A phenylalanine on one of the target's helices offers a binder a broad, nonpolar ring, with acidic side chains about a helical turn away on either side. The target is a Dabb family protein from Actinomycetes, possibly a single domain of it, and the binder is a nanobody. Nothing was measured in a lab: every structure was computed, and every effect was judged from a prediction of the interface.

The target sequence: MVTFVLKDGTSDAAIQEVEKALGKLPDLIPELLDYQFGRDLGLNEKNGGFAATAVVAKPEDVFVYLDHPEHVRVSRELLGPHVAHKLAVQFEIDASPRPTAGRTS

The starting nanobody: QVQLVESGGALVQPGGSLRLSCAASGFEVILNNMRWYRQAPGKEREWVAGMLGLLGVTSYEDSVKGRFTISRDDARNTVYLQMNSLKPEDTAVYYCNVDTDLDYWGQGTQVTVSS

Computed backbone of the complex, before any changes:
């Protein structure tokens, strides 16, 4: 999971180009089990501007995604020029089913 | 002030071995996902091997699996690439890297495998 703070003056067209390019990655990277990304909804003034999440089966598959030539190109050439800061987290997803605790009230 | 200095590149015969080193400063290799890349003349820079920071899990590009081994020496803040059974197709400038989104590349080290 990664969140980005975008530079002032980043155009909607620039981000749409990023989204179009990222949307192709699931077809190119079979190890990418789930992939979601998008522009911040503007619900809080301290939010970042863009985020992406990727799910892979094994920790080492992180390199298959992050270092994939098309991901590197999009990150460096399309998104990177507009990024002020980023914060990334990698964490394990528990495969065990959870109770749906919030649905009974 | 991130710096990466690759060394150990040489001219070798097919089937030979080399060990590349990457001395890092400005960050801790144990806390970062370290990679080796290579670039042959007229080709794109390609990922070769990686090691996850705290987990230490390794991954390799298919053509080098079983021949190349990434390792690190945390006390020396240094990453290594042991290259065995070298082939002419392994001829390239080799780079280590800590973050593909940022331009923290070293100068590279030339590996030449003569046919």
């Amino acid at each position: 999971m990664v969140t980005f703070v975008l530079k002032d003056g980043t155009s909607d067209a620039a981000i749409q180009e990023v989204e179009k390019a990222l949307g192709k990655l699931p077809d190119l990277i079979p190890e990418l089990l789930d992939y979601q990304f998008g522009r911040d909804l503007g619900l809080n003034e301290k939010n970042g501007g863009f985020a992406a999440t990727a799910v892979v089966a094994k920790p080492e598959d992180v390199f298959v995604y992050l270092d994939h030539p098309e991901h590197v190109r999009v990150s460096r050439e399309l998104l990177g020029p507009h990024v002020a800061h980023k914060l990334a987290v990698q964490f394990e997803i528990d495969a065990s089913p959870r109770p749906t605790a919030g649905r009974t009230s | 002030q991130v710096q990466l200095v690759e060394s150990g590149g040489a001219l070798v015969q097919p089937g030979g071995s080399l060990r590349l080193s990457c001395a890092a400063s400005g960050f801790e290799v144990i806390l970062n996902n370290m990679r080796w890349y290579r670039q042959a003349p007229g080709k794109e820079r390609e990922w070769v091997a990686g090691m996850l920071g705290l987990l230490g899990v390794t991954s390799y590009e298919d053509s080098v699996k079983g021949r190349f081994t990434i390792s690190r020496d945390d006390a020396r803040n240094t990453v290594y690439l042991q290259m065995n059974s070298l082939k002419p197709e392994d001829t390239a400038v080799y780079y280590c890297n800590v973050d593909t989104d940022l331009d923290y590349w070293g100068q590279g080290t030339q590996v030449t495998v003569s046919s």

Numbering runs sequentially along each chain, not by an antibody scheme. In the starting model, that ring, the target's Phe63, was surrounded by the nanobody's Asn33, Arg35, Trp47 and Leu52. On one side, the target's Asp67 took a salt bridge from Arg35 and a hydrogen bond from Tyr37. On the other, the nanobody's CDR2 loop covered the target's Pro59 and Glu60. In CDR3, Asp99 and Asp101 paired with the target's Lys86. This design began as the running best.

The first variant put lysine in place of Thr58 and tryptophan in place of Ser59, and was predicted to be very harmful. Both CDR2 residues had only grazed the target's Glu60, with Ser59 also near Phe63. Afterwards, no reliable binding pose emerged. A bulky indole may have crowded the helix, but the two changes could not be separated.

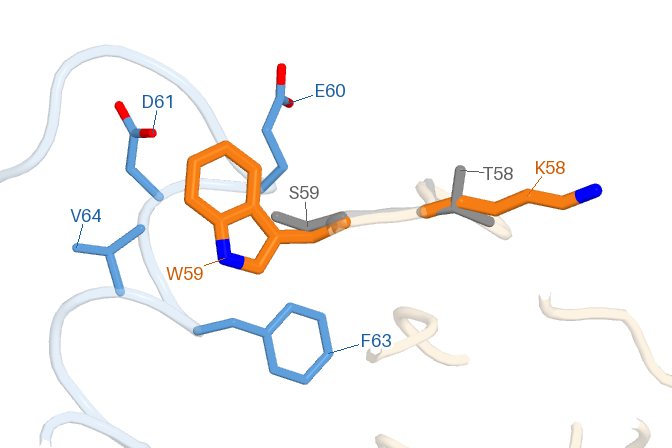
Lys58 and Trp59 laid onto the earlier pose near the target's Glu60 and Phe63, with old side chains gray, new ones orange and target residues blue. The close-ups each come from a single predicted structure, whose polar contacts are dashed; only those that persist from model to model count as bonds in the text.

Asparagine in place of Val57, with glutamate in place of Asp103, was predicted to be helpful. Valine had simply rested against the target's Glu60, whereas asparagine kept that contact and added a hydrogen bond, as suits an amide beside a carboxylate. In CDR3, Asp103 had lacked a steady partner, and the longer glutamate reached the target's Arg76 to form a salt bridge. The nanobody's Leu52 and Ser59 also settled against Glu60. Either change could have contributed, and both entered the running best.

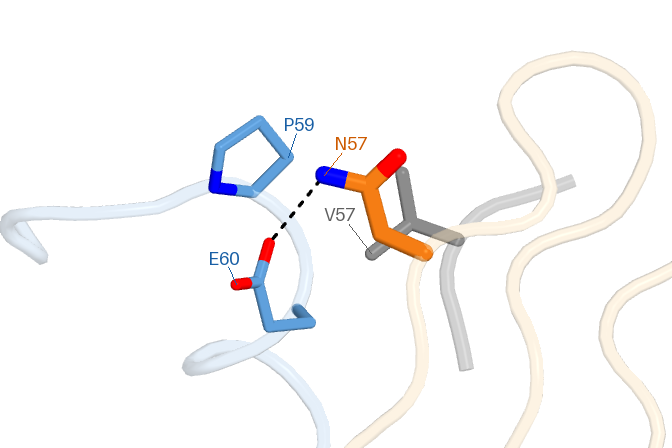
Asparagine in place of Val57, beside the target's Pro59 and Glu60.

Tyrosine in place of Leu52, made alone, was predicted to be severely harmful. The leucine had fitted against the target's Pro59, Glu60 and Phe63, and with tyrosine the complex could no longer be placed with confidence. The spot seemed to suit leucine's particular size and shape better than a long, rigid ring.

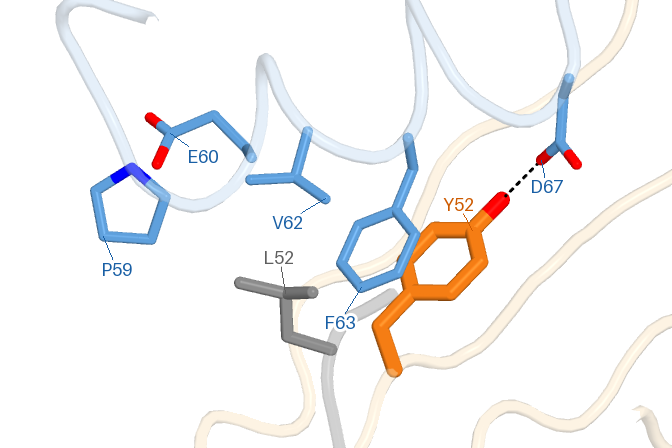
Tyrosine in place of Leu52, among the target's Pro59, Glu60 and Phe63.

Next came aspartate in place of Leu52 and lysine in place of Thr58, a pair predicted to be highly harmful. The pose again became uncertain. Aspartate would trade leucine's nonpolar contacts for a negative charge beside the target's Glu60, a plausible cost, although the lysine might also have mattered.

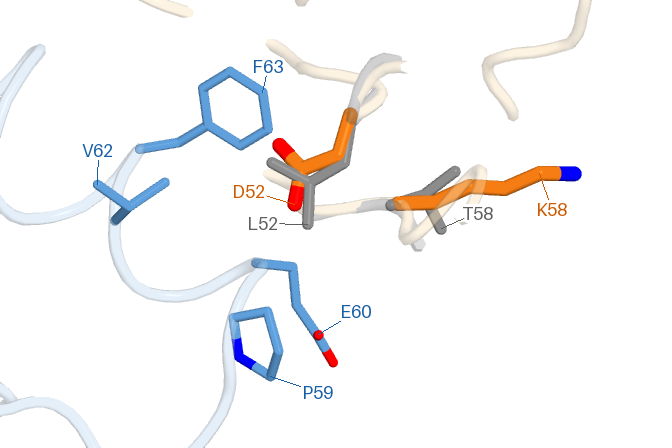
Asp52 and Lys58 laid onto the earlier pose, near the target's Pro59, Glu60 and Phe63.

With arginine in place of Gly50 and phenylalanine in place of Leu55, the predicted effect was strongly harmful. Gly50 had just brushed the target's Phe63, and Leu55 had leaned on Pro59; the variant had no dependable pose. Glycine's light contact could mean that there was little room for any side chain, though the new phenylalanine remained a suspect too.

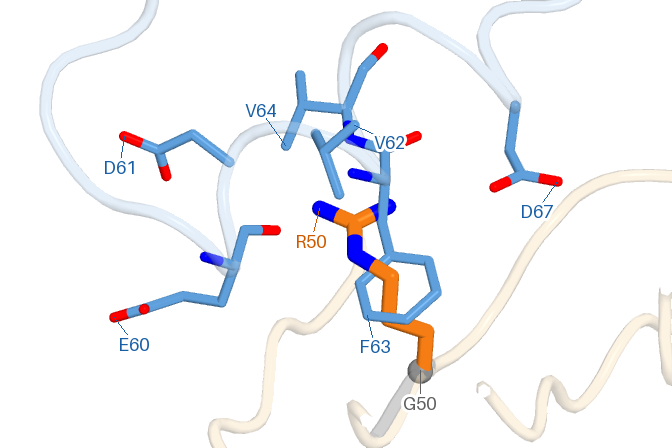
Arginine in place of Gly50, laid onto the earlier pose near the target's Phe63 and Asp67.

Valine in place of Gly50, together with glutamate in place of Thr58, was also predicted to be very harmful. Two faint contacts gave way to an unresolved interface. Even valine might have crowded the target's Phe63, while the glutamate could have been repelled by Glu60.

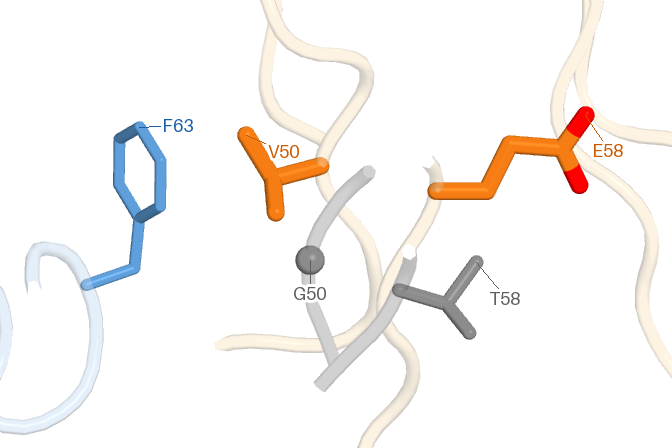
Valine in place of Gly50 and glutamate in place of Thr58, shown with the target's Phe63.

Lysine in place of Arg35 and glutamate in place of Gly50 were predicted to be badly harmful together. Arg35, in CDR1, had both lain against the target's Phe63 and paired with Asp67, and now no convincing pose remained. Lysine keeps the charge but lacks arginine's flat, hydrogen-bonding guanidinium group. Glutamate, meanwhile, would add bulk and charge beside the ring, so either could have been responsible.

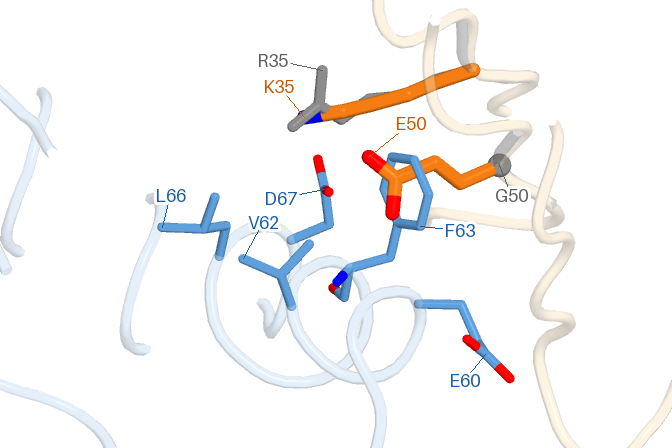
Lys35 and Glu50 laid onto the earlier pose, around the target's Phe63 and Asp67.

The following variant carried phenylalanine in place of Arg35 and valine in place of Leu52, and was predicted to be severely harmful. No trustworthy pose was found. Phenylalanine could not replace the salt bridge to the target's Asp67, and the shorter valine might not have spanned the gap between Pro59 and Phe63.

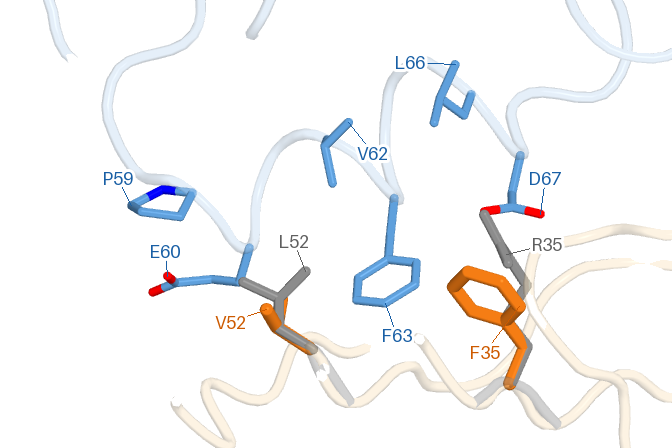
Phe35 and Val52 laid onto the earlier pose, facing the target's Pro59, Phe63 and Asp67.

Tyrosine in place of Arg35, with phenylalanine in place of Leu52, gave a strongly harmful prediction. Both original residues had touched the target's Phe63, but offering it aromatic neighbours left the pose undetermined. Shape and the lost charge pair with Asp67 probably outweighed any ring stacking. The running best still held only Asn57 and Glu103 as changes.

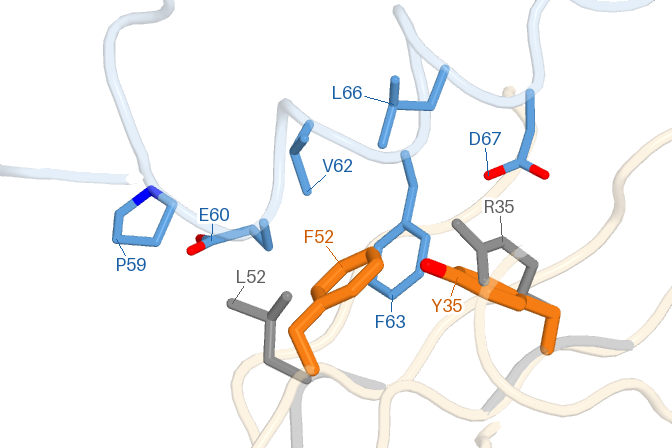
Tyr35 and Phe52 laid onto the earlier pose, beside the target's Pro59, Phe63 and Asp67.

Asparagine in place of Ser59 was predicted to be helpful on its own. Serine had sat against the target's Glu60 and Phe63. Asparagine gave up the close contact with the ring but stayed on Glu60 and formed a hydrogen bond to its backbone. An amide of modest reach apparently suited this polar spot, and it joined the running best.

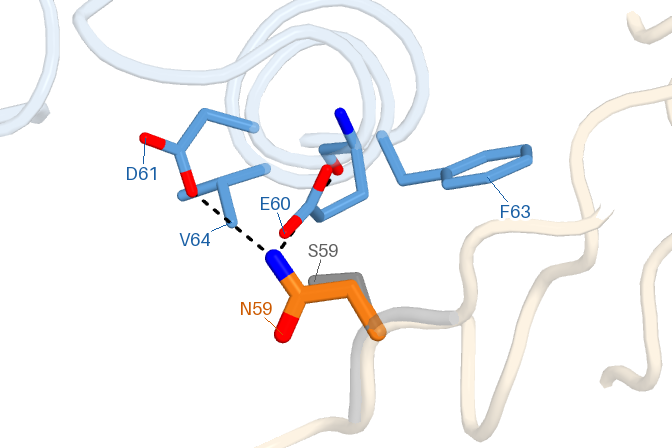
Asparagine in place of Ser59, near the target's Glu60 and Phe63.

Combining tyrosine in place of Arg35 with asparagine in place of Gly50 was predicted to be highly harmful. The model could not settle on a pose. The variant removed the positive partner of the target's Asp67 and added a side chain next to Phe63, and their separate costs remained unknown.

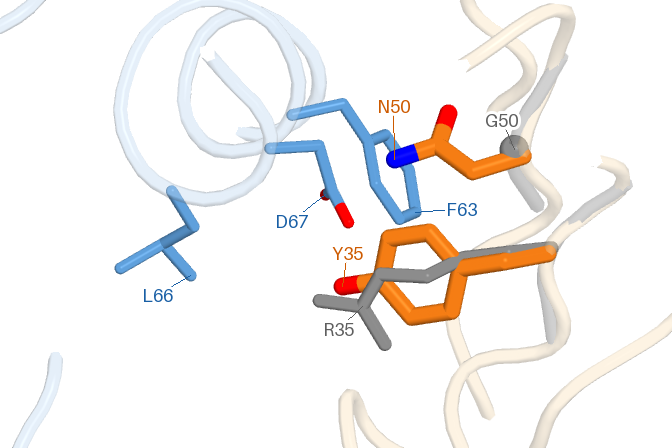
Tyr35 and Asn50 laid onto the earlier pose, by the target's Phe63, Leu66 and Asp67.

Methionine in place of Asn33, along with leucine in place of Thr100, was predicted to be helpful. Like asparagine, methionine lay against the target's Phe63, but its flexible, nonpolar chain was plausibly a better match for the ring. In CDR3, Thr100 had skimmed the target's Leu66, Asp67 and Arg76, whereas leucine made no lasting contact. Neither change was tested alone, and both were carried into the running best.

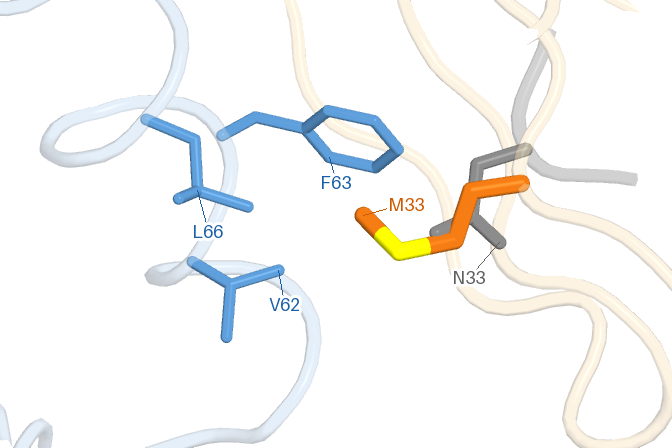
Methionine in place of Asn33, with the target's Val62, Phe63 and Leu66.

Glutamine in place of Glu103 was predicted to be harmless, with no real gain either. The salt bridge to the target's Arg76 vanished and nothing steady replaced it, so that charge pair appeared dispensable in this design. The running best kept its glutamate.

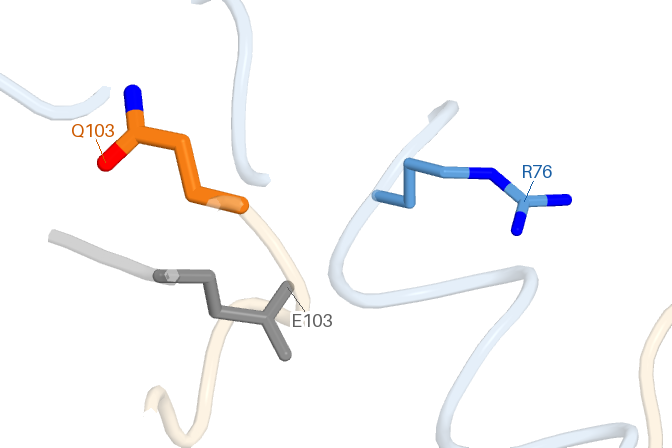
Glutamine in place of Glu103, near the target's Arg76.

Tryptophan in place of Leu55 and isoleucine in place of Asn59 were predicted to be harmful as a pair. Tryptophan rested on the target's Pro59, as leucine had. Isoleucine touched Glu60 and Phe63 but could not make the backbone hydrogen bond, and the nanobody's Met33 picked up a contact with the target's Val62. The added packing may not have repaid the lost bond, though the tryptophan could have shared the blame.

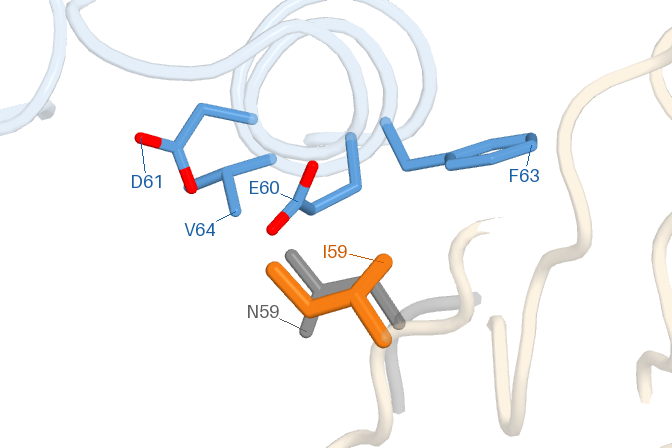
Isoleucine in place of Asn59, beside the target's Glu60 and Phe63.

For alanine in place of Met51, the predicted effect was harmless and essentially neutral. Both residues only grazed the target's Phe63, suggesting that this side chain did little at the interface. The running best retained methionine.

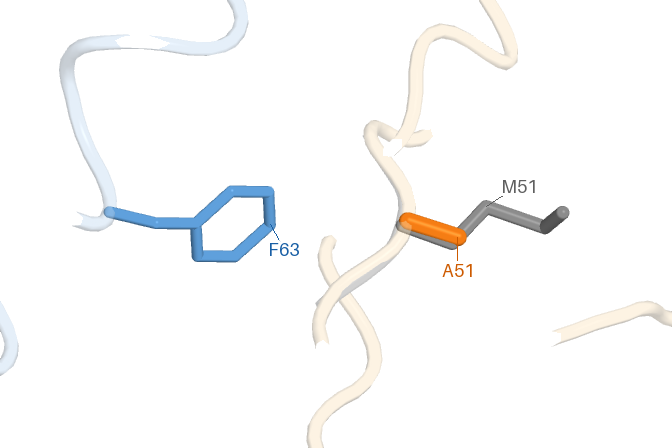
Alanine in place of Met51, shown with the target's Phe63.

Aspartate in place of Gly50, paired with arginine in place of Leu52, was predicted to be very harmful. Leucine's snug contacts gave way to no credible pose. Although arginine might in principle pair with the target's Glu60, the variant put two charged groups beside Phe63, where they probably fitted poorly.

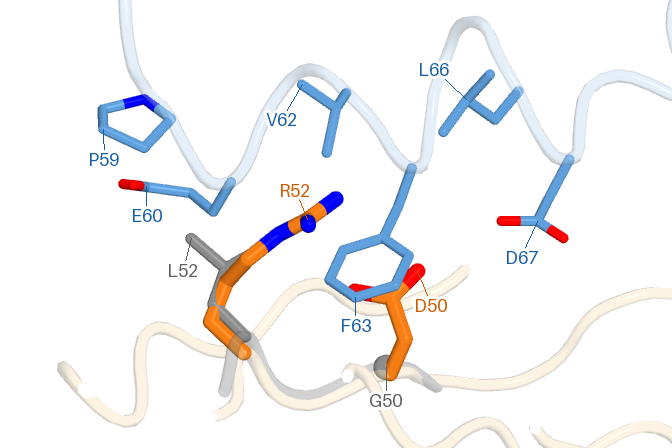
Asp50 and Arg52 laid onto the earlier pose, near the target's Pro59, Glu60 and Phe63.

The best design overall carried Met33, Asn57, Asn59, Leu100 and Glu103. It was predicted to be far better than the start, with a confidently modelled interface.

Its sequence: QVQLVESGGALVQPGGSLRLSCAASGFEVILNMMRWYRQAPGKEREWVAGMLGLLGNTNYEDSVKGRFTISRDDARNTVYLQMNSLKPEDTAVYYCNVDLDLEYWGQGTQVTVSS

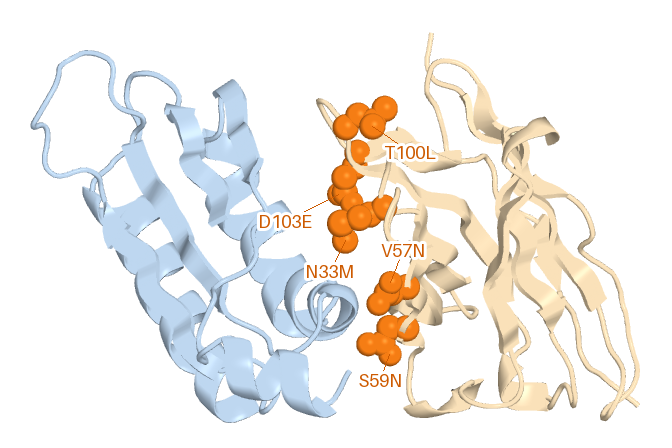
The whole final complex, with the target pale blue, the nanobody pale orange and the side chains that differ from the start as orange spheres.

For this target, the predictions favored a close, largely nonpolar fit around Phe63 and Pro59, supplied by the nanobody's Met33, Trp47, Leu52 and Leu55. They favored Arg35 and Tyr37 as partners for the target's Asp67, and amides at nanobody positions 57 and 59 to hydrogen-bond with Glu60. Further out, Asp99 paired with the target's Lys86 and Trp105 lay against Arg76, while the charge of Glu103 and the side chain of Met51 mattered little.

The clearest thing to avoid was tyrosine at position 52. Every other variant that replaced Leu52, Arg35, Gly50 or Thr58 also fared far worse, but always with a second change alongside. With that caveat, the predictions favored leaving those residues alone, keeping new bulk and charge away from the target's Phe63, and meeting its acidic neighbours with well-placed hydrogen-bond donors.